# Tuning a nanobody against an anti-sigma factor antagonist

The target, an anti-sigma factor antagonist from Bacillota: MPLTVKKQGEKLVASIRGDIDHHSALALRNAIDEAISRFRSKTLVLDFSEVTFMDSSGVGLVLGRYRNICAYGGELELRGLSLRHMKIMKLSGIEKIAKIKGGEENVKAAK

The starting nanobody: DVQLVESGGGLVQAGGSLRLSCAASGFTFSPIYEYWGRQAPGKGREWVSGIRVSSGATAYASSVKGRFTISRDNAKNTLYLQMNNLKPEDTALYYCVKILVNDGDDPNEGIIVIYWGQGTQVTVSS

Backbone model:
């Protein structure tokens, strides 16, 4: 199942699984936009913890959801980015539009 | 879990027609948006046509507009693609995607989920 969207309080949490490429990004954005429109949550969370591969389509997914959530005065949060995927987002300037939480190596639990 | 099963593919001569079907096996939630995609040999995946279930609004890729018609049977929860005037460039694996809402209270179920099928092969000979 490539996407599960859950409502957690005032947050709408979209948990993405598998690859984010040109094809899967289409289905993902349509499903997440429907969730935004239907539930009107103040915070959209995109959870990348189970993403296995991501190309530049992932940047477009984030930018499009930012535009849509901003139309309601909402906020965008990213979770669970790996170090590699975090680099893609940072090179694209995503830090300027979304709060990024988690996703780095767990250096405290190393060992 | 829900599985999507496409059917209706095959070998057809250029100018011919095929009708694709996509049925869900197992339980289904309420559909929101359904579409057909295709992947030609050695190429990336391409969106072909979609239908928004609540309004019945349809959209088509420019390469198929006027030749393909998307529709659904709401009672059977089945998605169709009528393909007319087929061309060799329409040769591809055709797959359906369904975006569903779950209004249940089970905390382990998503409120919106995506399913997609394995696809049905369409081959158009010149």
């Amino acid at each position: 199942m490539p996407l599960t969207v859950k409502k957690q309080g005032e947050k709408l949490v979209a948990s993405i699984r598998g690859d984010i490429d040109h094809h899967s990004a289409l289905a993902l954005r349509n499903a997440i936009d429907e969730a935004i429109s239907r539930f009107r949550s103040k915070t959209l969370v995109l959870d990348f913890s189970e993403v296995t591969f991501m190309d530049s389509s992932g940047v477009g997914l984030v930018l499009g959801r930012y535009r849509n959530i901003c139309a309601y005065g909402g906020e965008l949060e990213l979770r669970g980015l790996s170090l590699r995927h975090m680099k893609i987002m940072k090179l694209s300037g995503i830090e300027k539009i979304a709060k990024i939480k988690g996703g780095e190596e767990n250096v405290k639990a190393a060992k | 879990d829900v599985q999507l099963v496409e059917s209706g593919g095959g070998l057809v001569q250029a100018g011919g027609s095929l009708r694709l079907s996509c049925a869900a096996s197992g339980f289904t939630f309420s559909p929101i948006y359904e579409y057909w995609g295709r992947q030609a040999p050695g190429k990336g995946r391409e969106w072909v046509s979609g239908i928004r279930v609540s309004s019945g609004a349809t959209a088509y890729a420019s390469s198929v507009k006027g030749r393909f018609t998307i529709s659904r049977d709401n009672a059977k929860n089945t998605l169709y693609l009528q393909m007319n005037n087929l061309k060799p460039e329409d040769t591809a694996l055709y797959y359906c995607v369904k975006i569903l809402v779950n209004d249940g209270d089970d905390p382990n179920e998503g409120i919106i989920v995506i399913y997609w099928g394995q696809g049905t092969q369409v081959t158009v000979s010149s």

The site combines the target's N-terminal strand, around L3 to K7, with a helix spanning roughly S24 to F39. The nanobody's CDR3 loop pairs with the strand and rests against the helix, while CDR1, CDR2 and the framework add contacts along that helix. Numbering is sequential along each chain, not by an antibody scheme.

All structures and binding changes here are computed rather than measured. Each round alters the baseline, the best nanobody so far.

## Round 1: What does Y35H/I99N/I112L do?

Predicted affinity decreases sharply. Nanobody Y35 and I99 originally cover target L26, A27, N30 and A31, and I112 sits between strand and helix. More polar replacements may suit this largely nonpolar surface poorly, but the variant has no reliable pose to check.

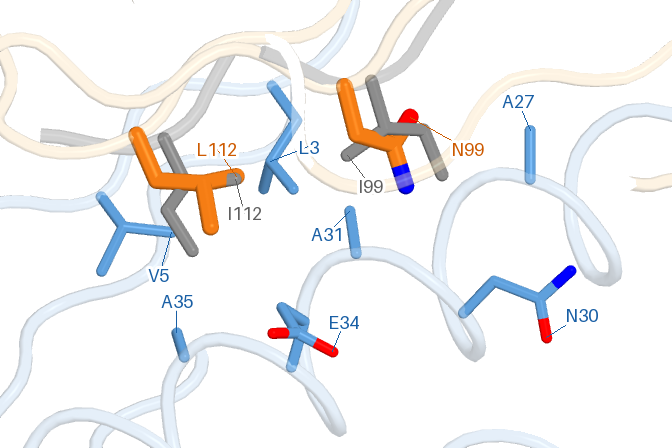
I112L and I99N near target V5 and A31, with old side chains gray, new ones orange and target residues blue. Here and below, any dashes link polar atoms that lie close in one sampled model; a bond that most other predictions lack is treated as absent in the text.

## Round 2: How does Y33T/R52T/G110R fare?

The modelled interaction gets much weaker. Threonines replace the ring touching target N30 and the arginine that forms a salt bridge with target E34, while G110R adds positive charge near target K6. Electrostatics may be responsible, though the new geometry is uncertain.

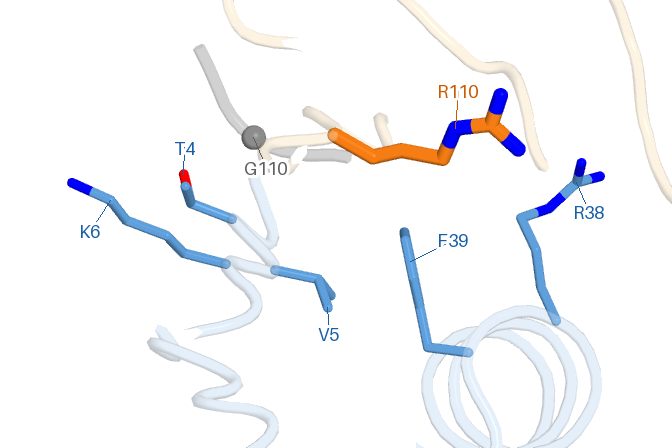
G110R beside target T4, V5 and K6.

## Round 3: What about I99S/V101H/P107D/G110L?

This set is expected to reduce affinity. Nanobody V101, P107 and G110 only graze the target, whereas I99 lies against its N30 and A31. Serine may give up that packing, but the variant cannot be placed confidently.

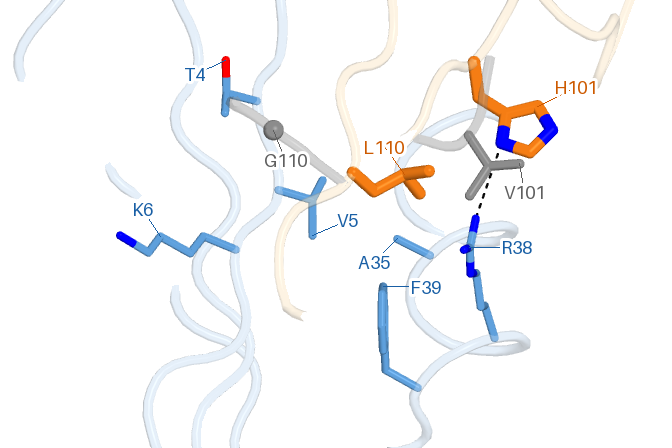
G110L and V101H near target K6 and R38.

## Round 4: What follows from P107V/I112E/V113A/I114L?

The result is a far poorer predicted binder, with no dependable pose. Nanobody I112 normally nestles among target V5, A31, E34, A35 and F39. Glutamate there would plausibly bury a charge beside another acid, although the other substitutions may contribute.

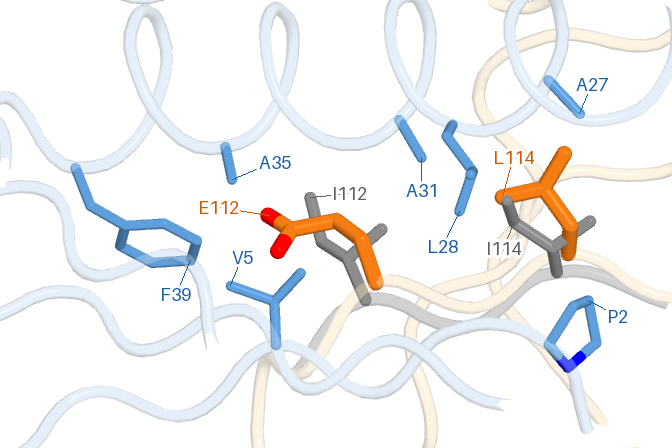
I112E and I114L, overlaid on the baseline's pose, near target V5, L28 and F39.

## Round 5: Does Y33K/R52Y/I99F/I112V help?

It is predicted to weaken binding greatly. R52Y removes the charge paired with target E34, and the other substitutions reshape side chains facing target N30 and A31. With the new arrangement unresolved, the cause stays open.

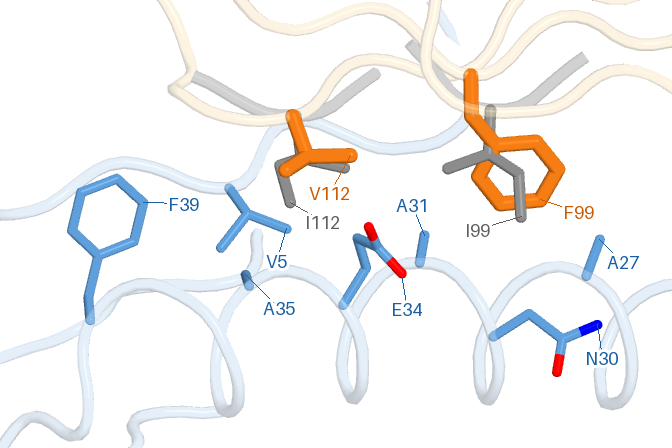
I112V and I99F near target V5, N30 and A31.

## Round 6: How does I32V/Y35D/R52L/I111M compare?

Predicted affinity decreases. In the baseline, I32 and R52 meet target E34, Y35 covers target L26 and A27, and I111 lines the strand. Losing the salt bridge or putting aspartate against nonpolar residues could hurt, but the new contacts are uncertain.

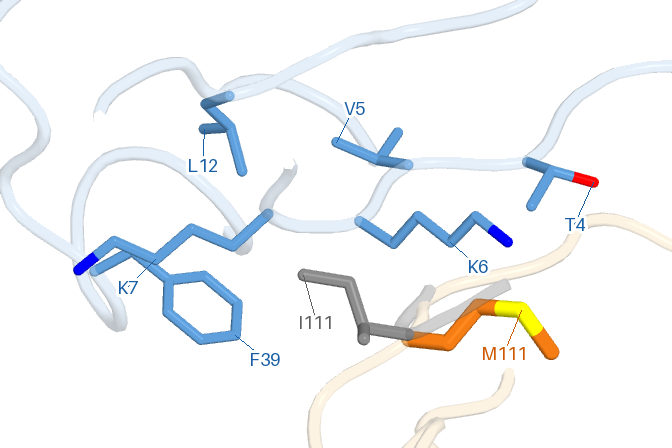
I111M beside target V5, K6 and F39.

## Round 7: What happens with R52N/G110Y/Y115Q?

The modelled interaction gets weaker, and no trustworthy pose emerges. The nanobody gives up both the arginine facing target E34 and the tyrosine against target M1. Every R52 replacement has fared poorly, which suggests the salt bridge matters, though none came alone.

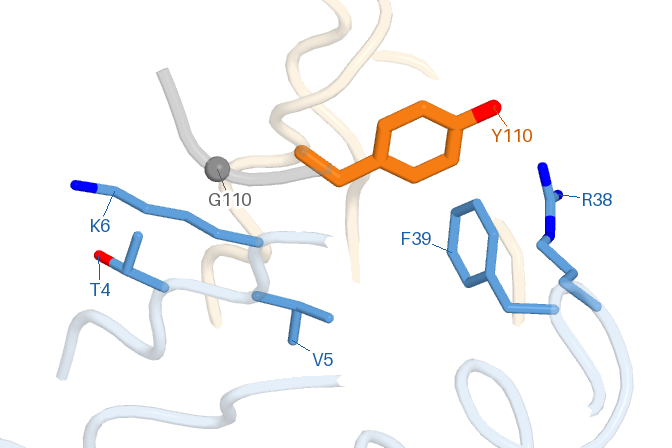
G110Y near target T4, V5 and K6.

## Round 8: What does I112M/I114L/Y115G do?

Predicted affinity increases sharply, and this becomes the baseline. Nanobody L114 still packs against target L3, A27, L28 and A31, and gains a backbone hydrogen bond with L3. M112 keeps isoleucine's partners, including the backbone bond to target V5.

G115 loses tyrosine's contact with target M1. Elsewhere, nanobody W116 reaches target A27, while Y33 and Y35 let go of the helix. Glycine's flexibility may help CDR3 extend its pairing with the strand, but no single substitution can take the credit.

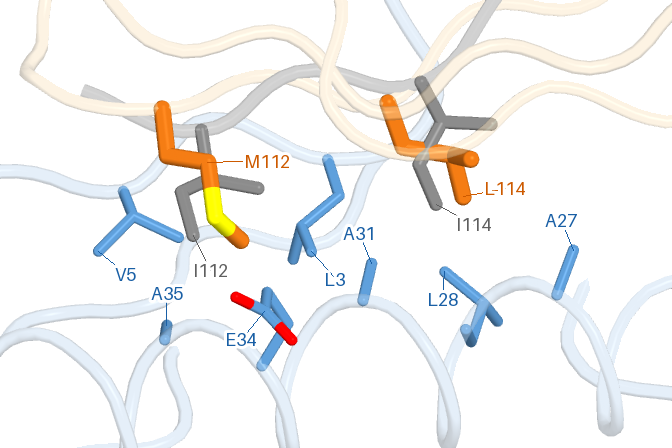
I112M and I114L among target L3, V5, L28 and A31.

## Round 9: Where does Y33F/L100F/I111T/M112I lead?

It is expected to reduce affinity substantially. Nanobody T111 loses isoleucine's packing and its backbone bond to target V5. I112 keeps its own bond to V5 but lacks methionine's contacts with target A31 and E34. F33 only brushes target N30, and F100 makes no lasting contact. A looser hold on both strand and helix is one possible cause.

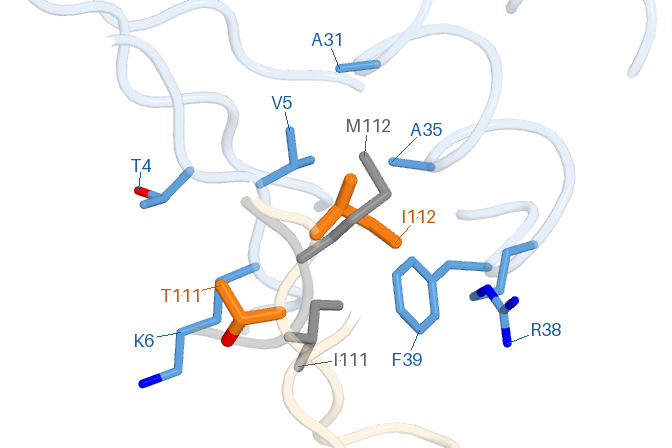
M112I and I111T near target V5, A31 and F39.

## Round 10: How does Y33W/I99L/I111T fare?

This is a better predicted binder, and all three substitutions carry forward. Where Y33 had no stable contact, the larger W33 reaches target N30 and A31. L99 keeps target A31 and trades N30 for E34.

T111 again loosens its grip on the strand, and M112 stops packing against target V5 and A31. Better coverage of the helix may outweigh those losses, and I111T alone now seems unlikely to explain round 9.

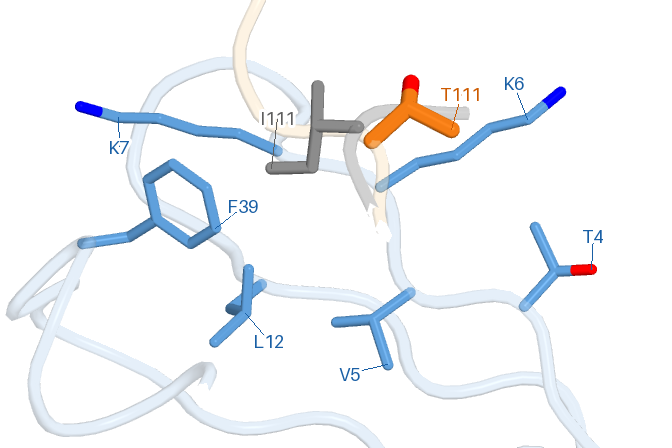
I111T beside target T4, V5, K6 and F39.

## Round 11: What about S30T/S54D/L100W/N102D?

The set is predicted to strengthen binding and joins the baseline. None of these positions touches the target consistently before or after, so direct contacts do not explain the gain.

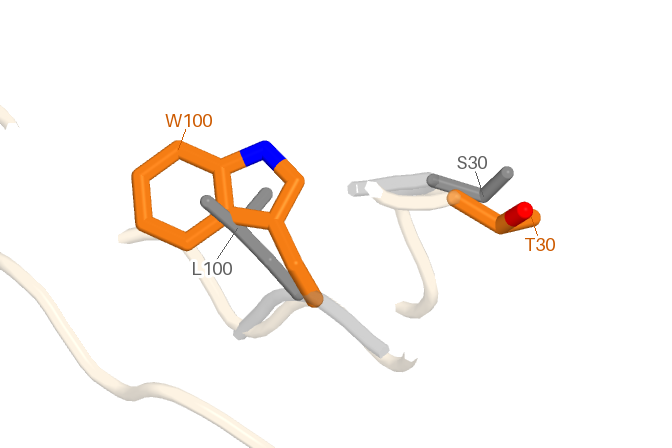
L100W and S30T, with no target residue close enough to draw.

## Round 12: Does N108P/G110T/L114Y/G115T help?

The modelled interaction gets far weaker. In this baseline, G110 and L114 form backbone hydrogen bonds with target K7 and L3, respectively. Replacing the glycines could strain that pairing, and tyrosine may crowd leucine's niche, but there is no reliable pose to confirm either idea.

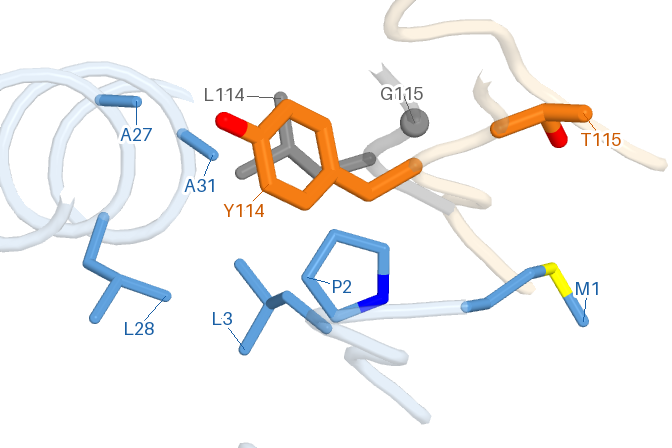
L114Y and G115T near target P2, L3 and L28.

## Round 13: What follows from D103N/G110R/L114R?

Predicted affinity decreases steeply, and the variant's placement is unclear. D103N neutralizes the salt-bridge partner of target R38, G110R alters the residue bonded to target K7, and L114R brings charge to a hydrophobic patch. Any of these could be costly.

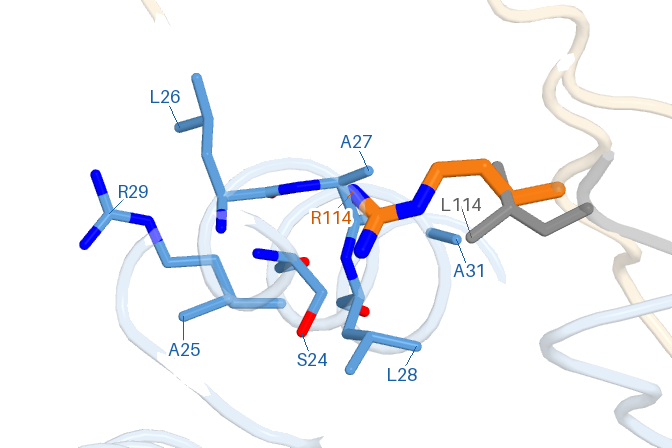
L114R, overlaid on the baseline's pose, near target A27, L28 and A31.

## Round 14: How does I32M/T111P/G115S compare?

It is a much poorer predicted binder. M32 still touches target E34, S115 skims target P2, and P111 packs against target K6. Nanobody P107 and E109 gain polar contacts with target R38 and K7, but D103 loses its salt bridge, G110 its backbone bond, and V2 its contact with target M1. Proline's rigidity may be distorting the loop.

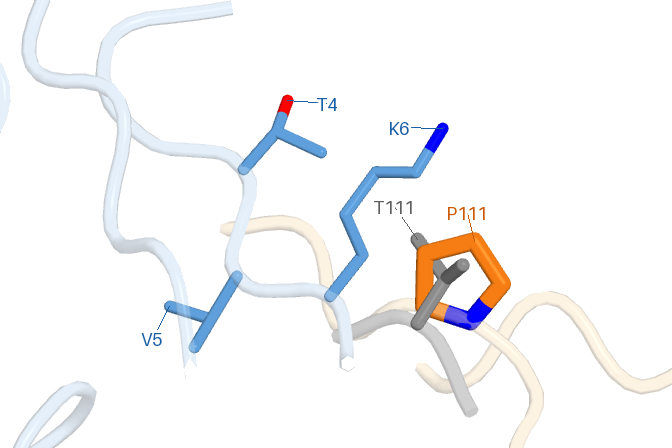
T111P beside target T4, V5 and K6.

## Round 15: What happens with D54S/L99I/M112I/G115Y?

These reversions are predicted to weaken binding greatly. Position 54 stays out of contact, I99 loses target E34, and I112 exchanges target E34, R38 and F39 for V5 and A31. Y115 regains target M1 as nanobody V2 loses it. W33 also loses target A31, and G110 its bond to target K7, suggesting a broader shift in fit.

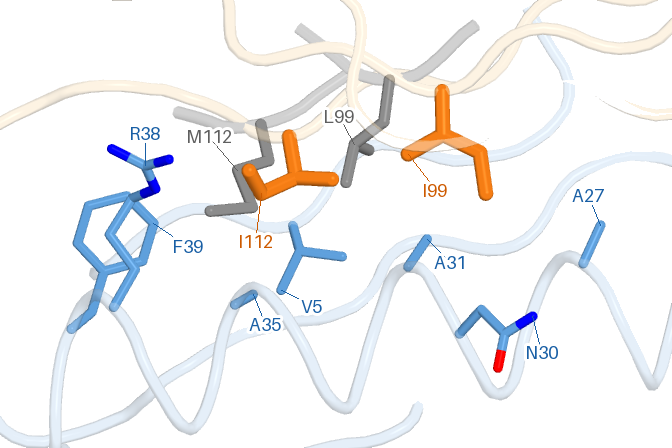
M112I and L99I near target V5, A31, R38 and F39.

## Round 16: What does L99I/M112I/G115Y do?

Predicted affinity again decreases sharply, even with D54 retained, so the CDR3 reversions suffice. I99 and I112 both lose target E34, and I112 also loses target R38. Y115 takes over target M1 from V2, and W33 leaves target N30 and A31. The unbranched beta carbons of leucine and methionine may fit this helix better, though G115Y could share the blame.

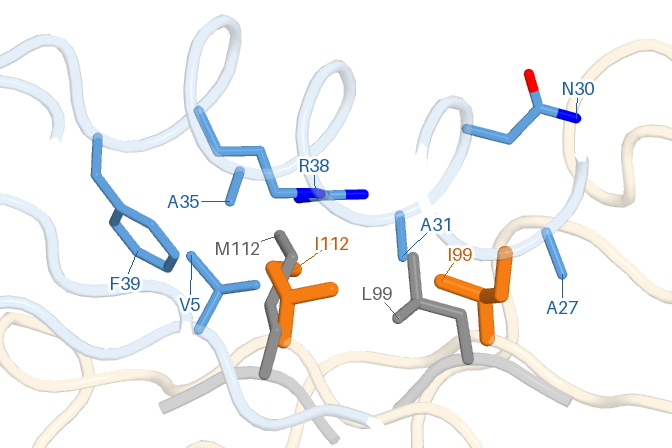
M112I and L99I beside target N30, A31, A35 and F39.

## The design and its lessons

The best predicted binder comes from round 11 and is expected to enhance affinity greatly over the start. It carries S30T/Y33W/S54D/I99L/L100W/N102D/I111T/I112M/I114L/Y115G.

Its sequence: DVQLVESGGGLVQAGGSLRLSCAASGFTFTPIWEYWGRQAPGKGREWVSGIRVDSGATAYASSVKGRFTISRDNAKNTLYLQMNNLKPEDTALYYCVKLWVDDGDDPNEGTMVLGWGQGTQVTVSS

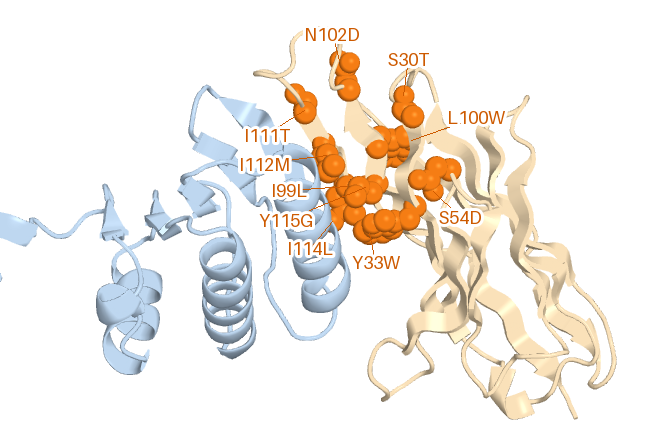
The final complex, with the target pale blue, the nanobody pale orange and side chains that differ from the start as orange spheres.

The predictions favor a CDR3 that pairs with the target's strand, with nanobody G110, M112 and L114 bonding to the backbones of target K7, V5 and L3. They also favor nonpolar side chains against the helix: flexible methionine at 112, leucine at 99 and 114, and a broad tryptophan at 33. Around that core, nanobody R52 and D103 complement the charges of target E34 and R38, while framework R45, W47 and W116 cover the start of the helix.

Because substitutions always came in groups, individual preferences remain inferences. The modelled results argue against charge at 112 or 114, proline at 111, larger residues in place of the glycines at 110 and 115, and the loss of either salt bridge.